# Minibinder mutations against restriction endonuclease subunit R

The target is restriction endonuclease subunit R from Flavobacteriales.

Target sequence: MQLPELNFPVKYQFRLRKRENHPSIFCPLRKKWLVLTPEEWVRQHIIQYLIQNKNYSLTSMKAEHPVHINGLNQRIDLLVYSKSTPLILIECKKPSVPITQKTLDQAMRYNLIIKAKYIYLSNGFQHIIAEVNQTEQEGLIFHQELPSLSDFPA

Starting binder: MKLTREERSLYEHIKLFGPAYEKEYREFKRYAKKHGIEPTLESFARYLMNLIKKRGIGNYLRFR

Folding the sequences together gives this model.
């Protein structure tokens, strides 16, 4: 099976299998086989990018983290922690979906609860990295690179 | 039609994931009819890439 490339530093290896109904991909974070969808393909690339290129461990990540906003239950695609503190809030979209201001605004609403230092948005072709200042007056600082684990003192 | 590397990658996504792009393809067909574009997988991939670039915000990571 030839799989389409996404805009990431390397071509990662994945565990794939084919079932009668649909192809599946193994998620090492959730430790189970998932239906291979365009969005899951992006999400699995982000997981590998975090591990291989930014040196985060799977134990520092959580998938599908619940968040409760305005009486509604929502889920955040991925969270990365530094020790016990939320560091990166991650939302991914399938490749055909532009990453827009509305996408960023929604992630910022989740971050009112989560309080991560960084927001990472991606559709696999576009990648937006924003540092969240502690005050509303300072807004967001956009970066060209996601922080790696080595950027933080032990 | 000659596609850029990025458009080619998106083309391959559409081919592989077919049904997952059905809604976008219906929207594209309406756009194509209004603008006199022949609706092919190649023109669809170009349409989507242009939409991403036009409506996208912020910095793009350029991996090497």
């Amino acid at each position: 099976m030839q799989l389409p490339e996404l805009n990431f530093p390397v071509k990662y290896q994945f565990r794939l299998r084919k079932r009668e109904n649909h192809p599946s991909i193994f998620c090492p974070l959730r430790k189970k086989w998932l239906v291979l969808t365009p969005e899951e393909w992006v999400r699995q690339h982000i997981i590998q990018y975090l591990i291989q290129n930014k040196n985060y461990s799977l134990t520092s990540m959580k998938a599908e983290h619940p968040v409760h906003i305005n009486g509604l239950n929502q889920r955040i695609d991925l969270l990365v922690y530094s020790k016990s503190t939320p560091l990166i809030l991650i939302e991914c979209k399938k490749p055909s979906v532009p990453i827009t201001q509305k996408t960023l605004d929604q992630a910022m609403r989740y971050n009112l609860i989560i309080k991560a230092k960084y927001i990472y948005l991606s559709n696999g072709f576009q990648h937006i990295i924003a540092e969240v200042n502690q005050t509303e007056q300072e807004g967001l600082i956009f970066h060209q690179e996601l922080p790696s684990l080595s950027d933080f003192p032990a | 039609m000659k596609l850029t590397r990025e458009e080619r990658s998106l083309y391959e996504h559409i081919k592989l994931f077919g049904p997952a792009y059905e809604k976008e393809y219906r929207e594209f067909k309406r756009y194509a009819k209004k603008h006199g574009i022949e609706p092919t997988l190649e023109s669809f991939a170009r349409y989507l890439m242009n939409l991403i670039k036009k409506r996208g915000i912020g910095n793009y990571l350029r991996f090497r």

All structures and binding effects described here were computed, not measured.

## The binder's tail and first helix

The first candidate carried R64F at the end of the binder's C-terminal loop, where arginine only grazed target P9. The calculation favored it, and it became the best design so far. F64 lay against target E5, L6, N7 and F125, so the ring probably covered a partly nonpolar patch that the charged arginine had left unused. Binder Y60 also gained a backbone hydrogen bond with target H127.

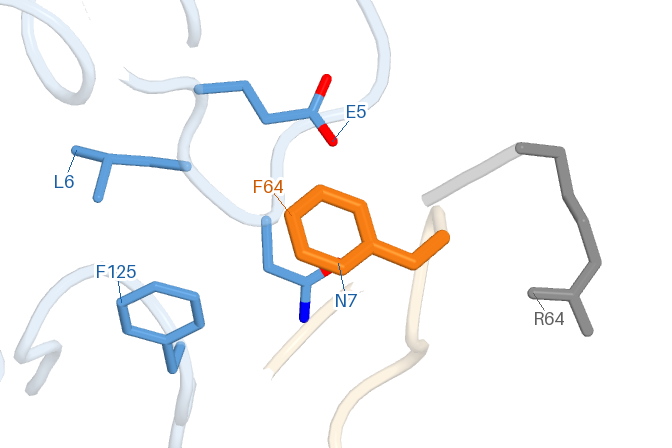
R64F beside target E5, L6, N7 and F125, with the old side chain gray, the new one orange and target residues blue. Throughout, dashed lines are the polar contacts of just the one model drawn; a bond that most other predictions lack is treated as absent in the text.

Next came F17H with M49I. In the binder's first helix, F17 had rested on target L36, T37, P38 and W41, while M49 in the second helix touched target F125. Computed binding went down sharply, and the pair was dropped. No reliable complex emerged. A polar histidine may have suited that greasy patch poorly, though M49I could also have been responsible.

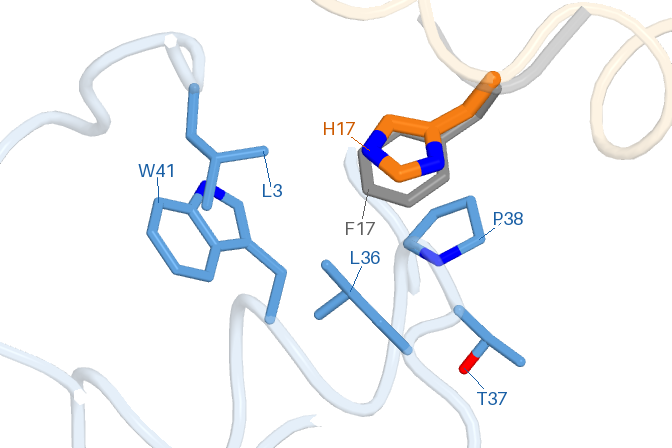
F17H, overlaid on the earlier pose, near target L36, T37, P38 and W41.

E12I replaced a first-helix glutamate that lay against target P4. This single mutation produced a large predicted loss and was not kept. The binder no longer had a dependable placement, which the proline contact alone did not explain. Perhaps a β-branched, hydrophobic residue was a poor fit for this part of the helix.

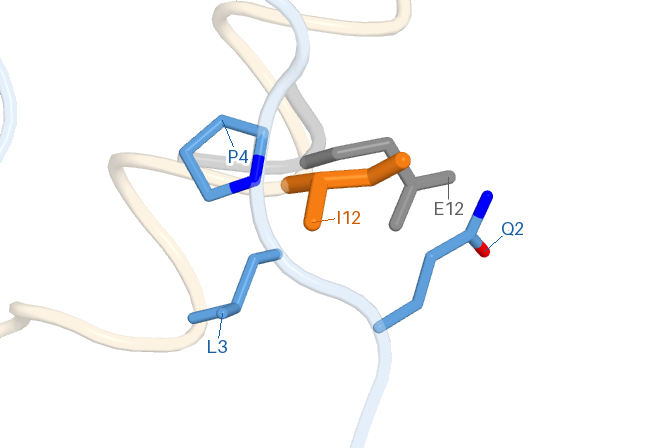
E12I beside target Q2, L3 and P4.

Another candidate combined A20V and F63I. Binder A20 had sat against target P38, its backbone hydrogen-bonded to K94. In the tail, F63 had touched target N7, F8 and P9, with a backbone hydrogen bond to N7. The calculation strongly disfavored the pair, which was discarded with its binding mode unresolved. Valine might have crowded the proline, or isoleucine might have covered less surface than the ring.

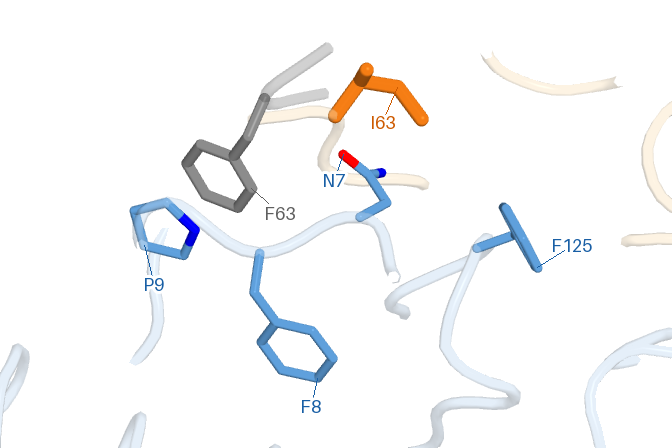
F63I, overlaid on the earlier pose, near target N7, F8 and P9.

Y60V changed a tail residue that touched target Q144 and paired its backbone with H127. The candidate was expected to be a weaker binder, so tyrosine stayed. V60 preserved both interactions and also reached target I128, leaving the loss without an obvious cause in the contacts.

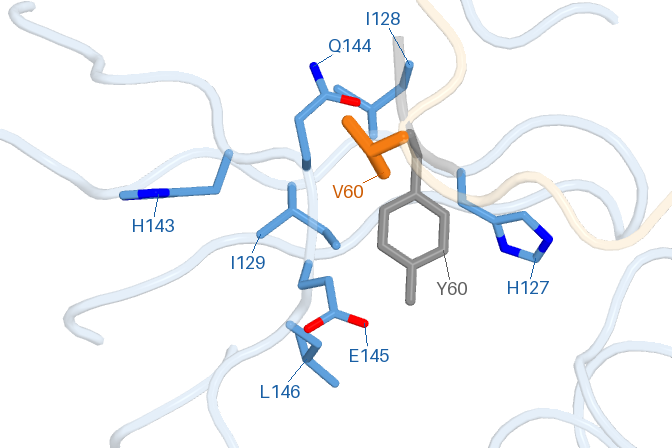
Y60V near target H127, I128 and Q144.

E12L and F17L were then made together in the first helix, where E12 met target P4 and F17 covered L36, T37, P38 and W41. The result was a large predicted loss, with no trustworthy docking, and both were dropped. Leucine kept position 17 hydrophobic but lacked a flat ring. However, position 12 had already proved sensitive by itself, so the blame could not be assigned.

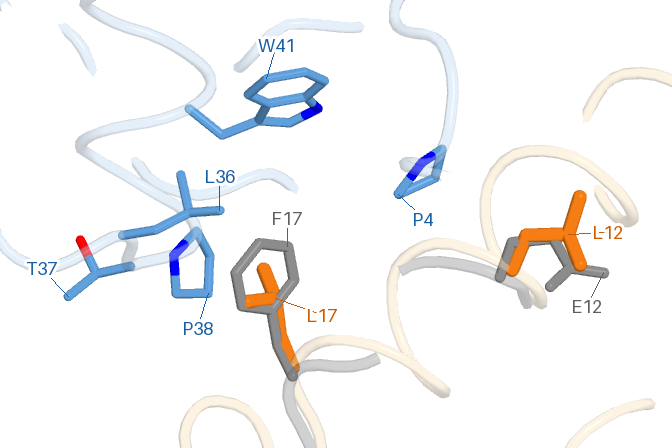
E12L and F17L, overlaid on the earlier pose, near target P4, L36, P38 and W41.

## Nonpolar contacts along the loop and first helix

One candidate joined I57A to F64R. Binder I57, just past the second helix, had nestled among target T100, Q101, L104 and I128, and F64 had covered E5, L6, N7 and F125. Computed binding fell steeply, and the candidate was rejected. It had no convincing bound arrangement. Since F64R merely restored the starting residue, the further damage probably came from alanine leaving the site around L104 unfilled.

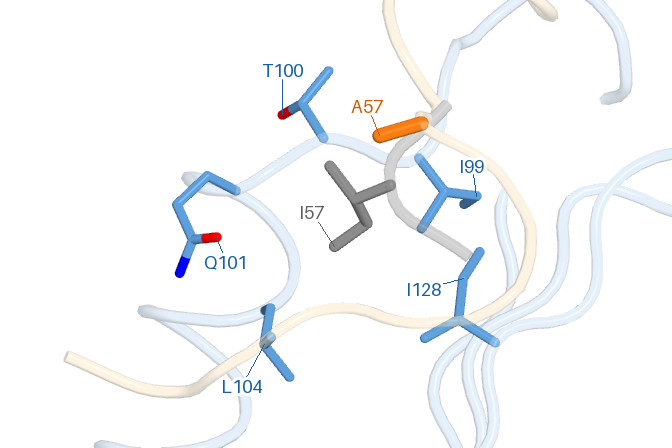
I57A, overlaid on the earlier pose, near target T100, Q101, L104 and I128.

E6Q was tried alongside E12I, both in the first helix. E6 had only brushed target F125, and E12 had contacted P4. This candidate was expected to be a much weaker binder and was set aside, its position on the target uncertain. E12I alone had done the same, so little could be learned about E6Q beyond its failure to compensate.

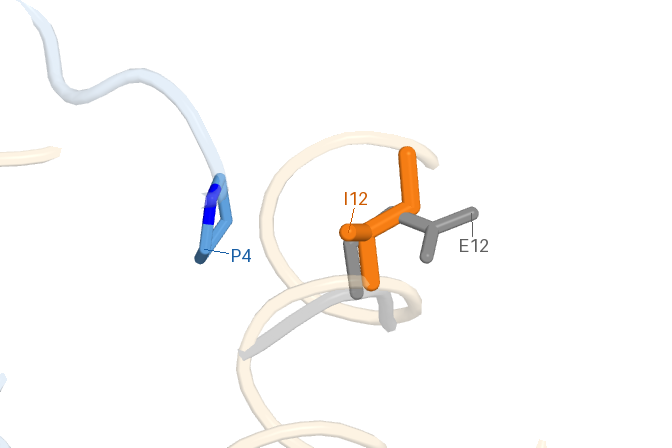
E12I, overlaid on the earlier pose, beside target P4.

S9D came paired with F17L. In the first helix, S9 had leaned on target F125, and F17 on the patch from L36 to W41. The pair was heavily disfavored by the calculation and went no further. No credible complex was found. A charge beside the target's phenylalanine and the loss of the binder's ring were both plausible causes.

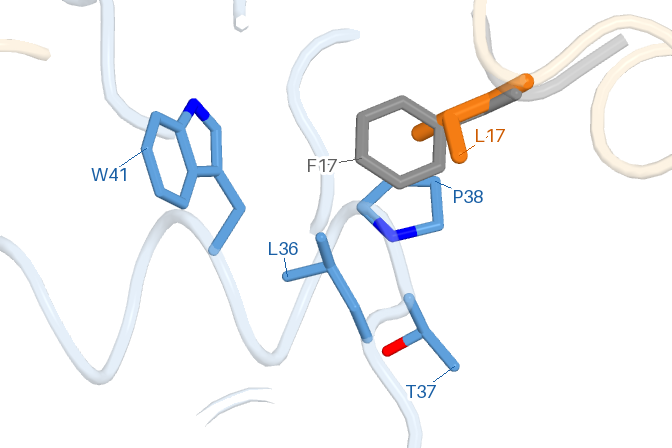
F17L, overlaid on the earlier pose, near target L36, T37, P38 and W41.

F64H altered the terminal ring that lay across target E5, L6, N7 and F125. Computed binding went down, and phenylalanine was retained. H64 only skimmed target L6, N7 and F8, and binder F63 lost its backbone hydrogen bond to N7. The site seemed to need a nonpolar ring, as a smaller, polar one did not settle against F125.

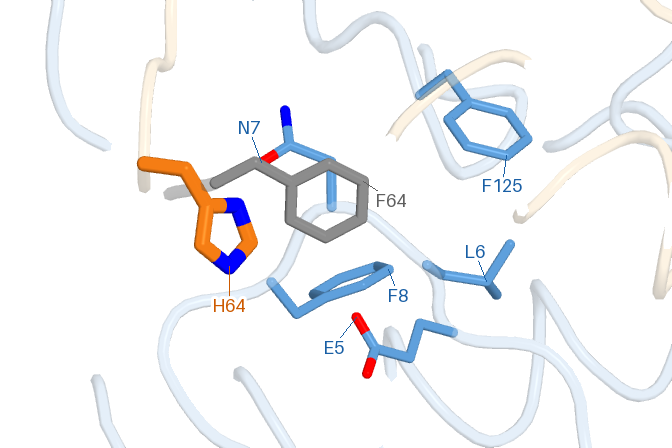
F64H near target E5, L6, N7, F8 and F125.

L10A and I57A shortened two binder side chains, one touching target F125 and the other T100, Q101, L104 and I128. A large predicted loss followed, so neither was kept. The binder could not be placed with any assurance, plausibly because hydrophobic surface had been removed at two separate sites.

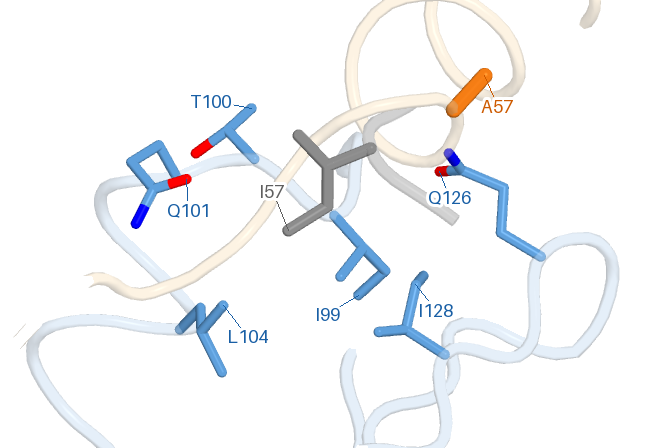
I57A, overlaid on the earlier pose, near target T100, Q101, L104 and I128.

## The two helices and the loop

The next candidate carried L16F and L48F. In the first helix, L16 had touched target L3 and P4, and in the second, L48 had touched S96. The pair gave a predicted gain and became the best design so far. F16 kept the old contacts and extended to target M1 and L36, whereas F48 still met only S96. Binder H13 shifted toward target P38 and away from L6, W41 and F125. The wider hydrophobic coverage at position 16 was the likelier benefit, although it was not tested alone.

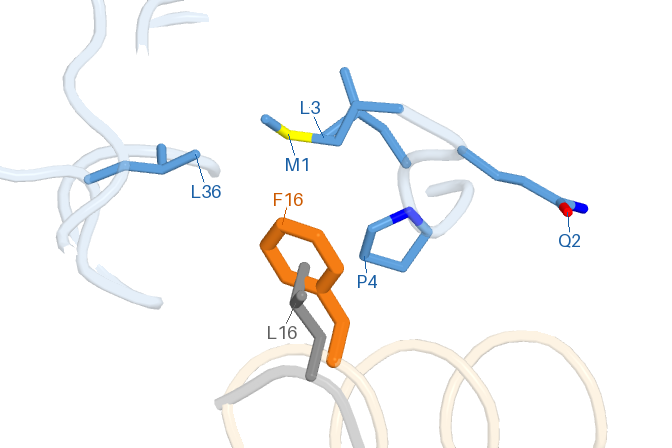
L16F near target M1, L3, P4 and L36.

Y60G removed the tail side chain that now rested on target H127 and I128. Computed binding was essentially unchanged, and the design kept Y60. Glycine made only faint contact with those residues. The tyrosine ring therefore seemed dispensable, which suggested that the earlier loss with valine reflected something other than a missing ring.

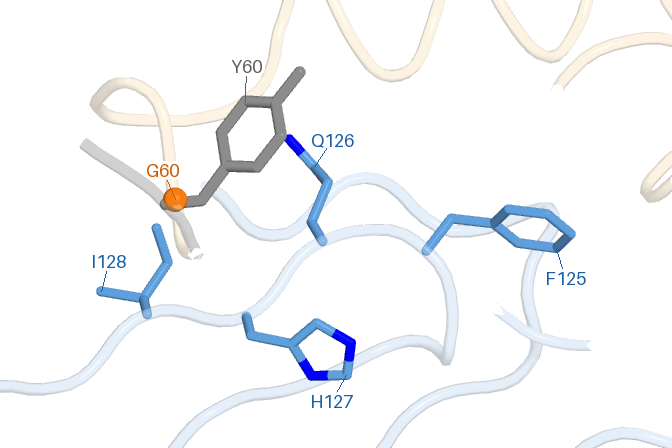
Y60G near target Q126, H127 and I128.

E24K and F64M were introduced together. Binder E24, in the first helix, had formed a salt bridge with target K94 and a hydrogen bond to S96. F64 had touched target L6, N7 and F125 and bonded to N7 through its backbone. The calculation strongly disfavored this candidate, and it was dropped. K24 found no lasting partner, M64 just grazed target E5 and F8, and binder A20 and Y21 lost their interactions with K94. Repulsion between the lysines and removal of the terminal ring may both have contributed.

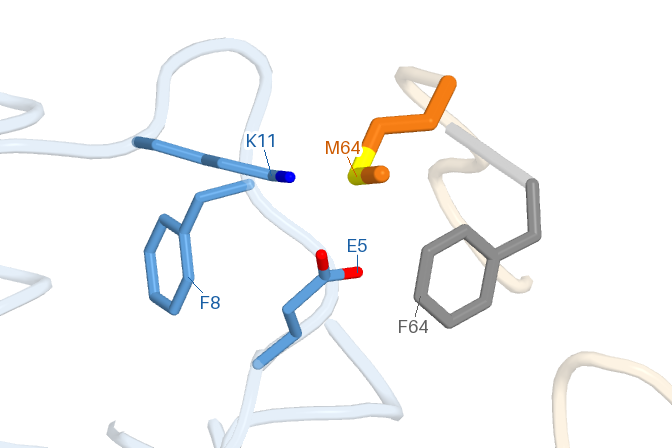
F64M, with the old binder overlaid on the new pose, near target E5, F8 and K11.

I57S changed the loop residue that contacted target T100, Q101, L104 and I128 and shared a backbone hydrogen bond with I99. It was expected to be a weaker binder and was not adopted. Serine held the backbone bond but lost the other contacts, suggesting that the site needed nonpolar bulk as well as backbone pairing.

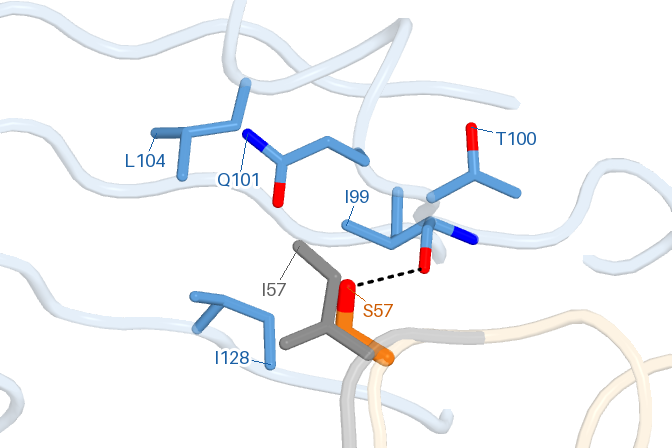
I57S near target I99, T100, Q101, L104 and I128.

L10M was combined with I57L. Binder L10 had lain against target F125, and I57 had occupied the site between I99, L104 and I128. Computed binding went up, making this the best design so far. M10 reached target P95 as well as F125, while L57 reproduced the isoleucine's contacts, including the backbone bond. Binder I52 lost a backbone hydrogen bond to target Q126. Methionine's longer reach or a better fit by leucine could have accounted for the gain.

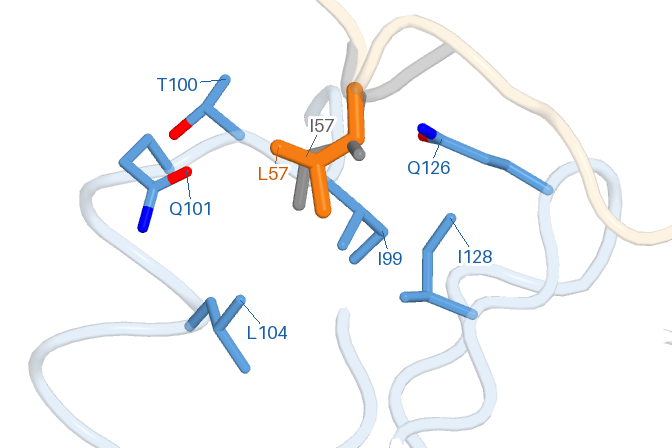
I57L near target I99, T100, Q101, L104 and I128.

F17L appeared again, now with G56N. Binder F17 had covered target L36, T37, P38 and W41, and G56 in the loop had lightly touched P98, I99 and Q126. The predicted loss was large, and the pair was discarded without a well-defined complex. Every candidate lacking F17 had fared this way, but each carried a second mutation. Here, replacing glycine might also have strained the turn out of the second helix.

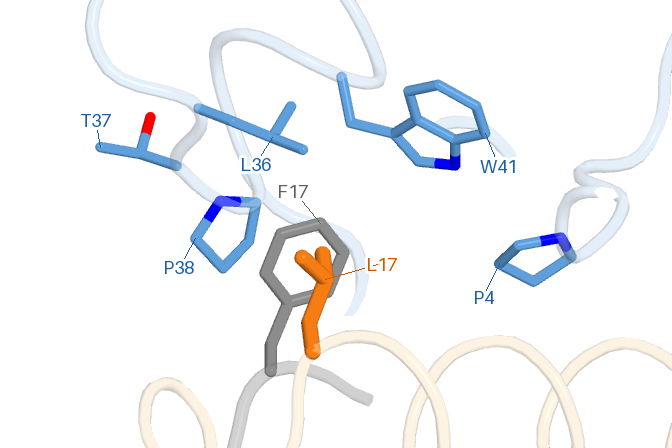
F17L near target P4, L36, T37, P38 and W41.

A20L and R55V changed one residue in each helix, A20 against target P38 and R55 against P98. Computed binding dropped a long way, and both were rejected. The binder's placement was again unreliable. As with A20V, a larger side chain may have crowded P38, though the short valine could also have lost the reach to P98.

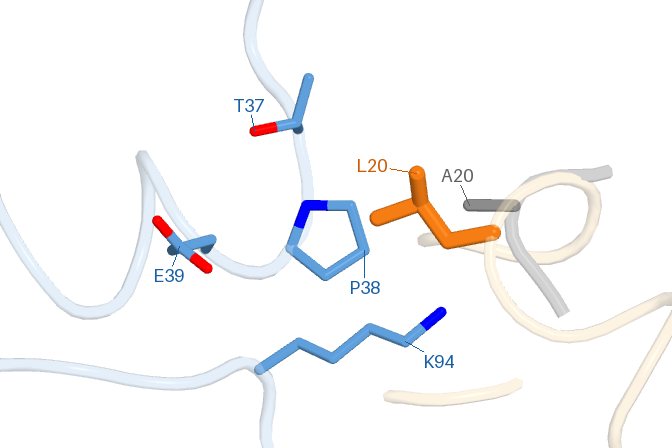
A20L, overlaid on the earlier pose, near target T37, P38, E39 and K94.

F48L returned a second-helix phenylalanine, which touched target S96, to its original leucine. The calculation favored the mutation, and it was kept. L48 still met S96, while binder I52 gained contact with target P98 and recovered its backbone hydrogen bond to Q126. Binder L51 lost touch with P98. The smaller residue probably let the helix seat better, which supported L16F as the useful half of the earlier pair.

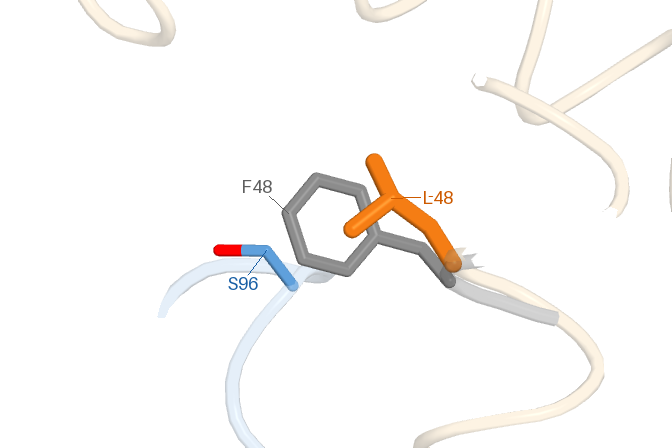
F48L beside target S96.

## The whole interface

The best design overall carried L10M, L16F, I57L and R64F. It was expected to be a much stronger binder than the start, and its interface was predicted with confidence.

Final binder: MKLTREERSMYEHIKFFGPAYEKEYREFKRYAKKHGIEPTLESFARYLMNLIKKRGLGNYLRFF

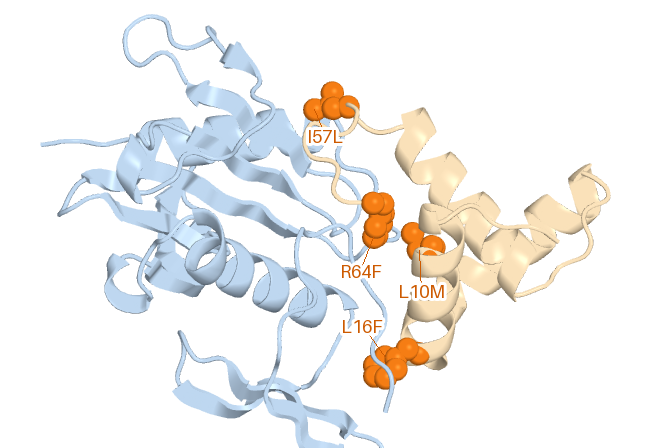
The final complex, with the target pale blue, the binder pale orange and side chains that differ from the start as orange spheres.

The predictions favored nonpolar side chains at several separate sites. The clearest cases were phenylalanine at binder position 64, against target L6 and F125, and leucine or isoleucine at 57, against target L104 and I128. Evidence from paired mutations also supported F16 and F17 over the target's N-terminus and L36 to W41 patch, and M10 between target P95 and F125. Position 48 did better with leucine than phenylalanine, while position 60 tolerated glycine but not valine.

Polar interactions completed the modelled interface. Binder E24 paired with target K94, and the loop and tail made backbone hydrogen bonds to target I99, H127 and N7. The calculations argued against isoleucine in place of E12, a small residue at 57, and histidine or arginine at 64. Less directly, they also discouraged replacing F17 or F63, enlarging A20 and reversing the charge at 24.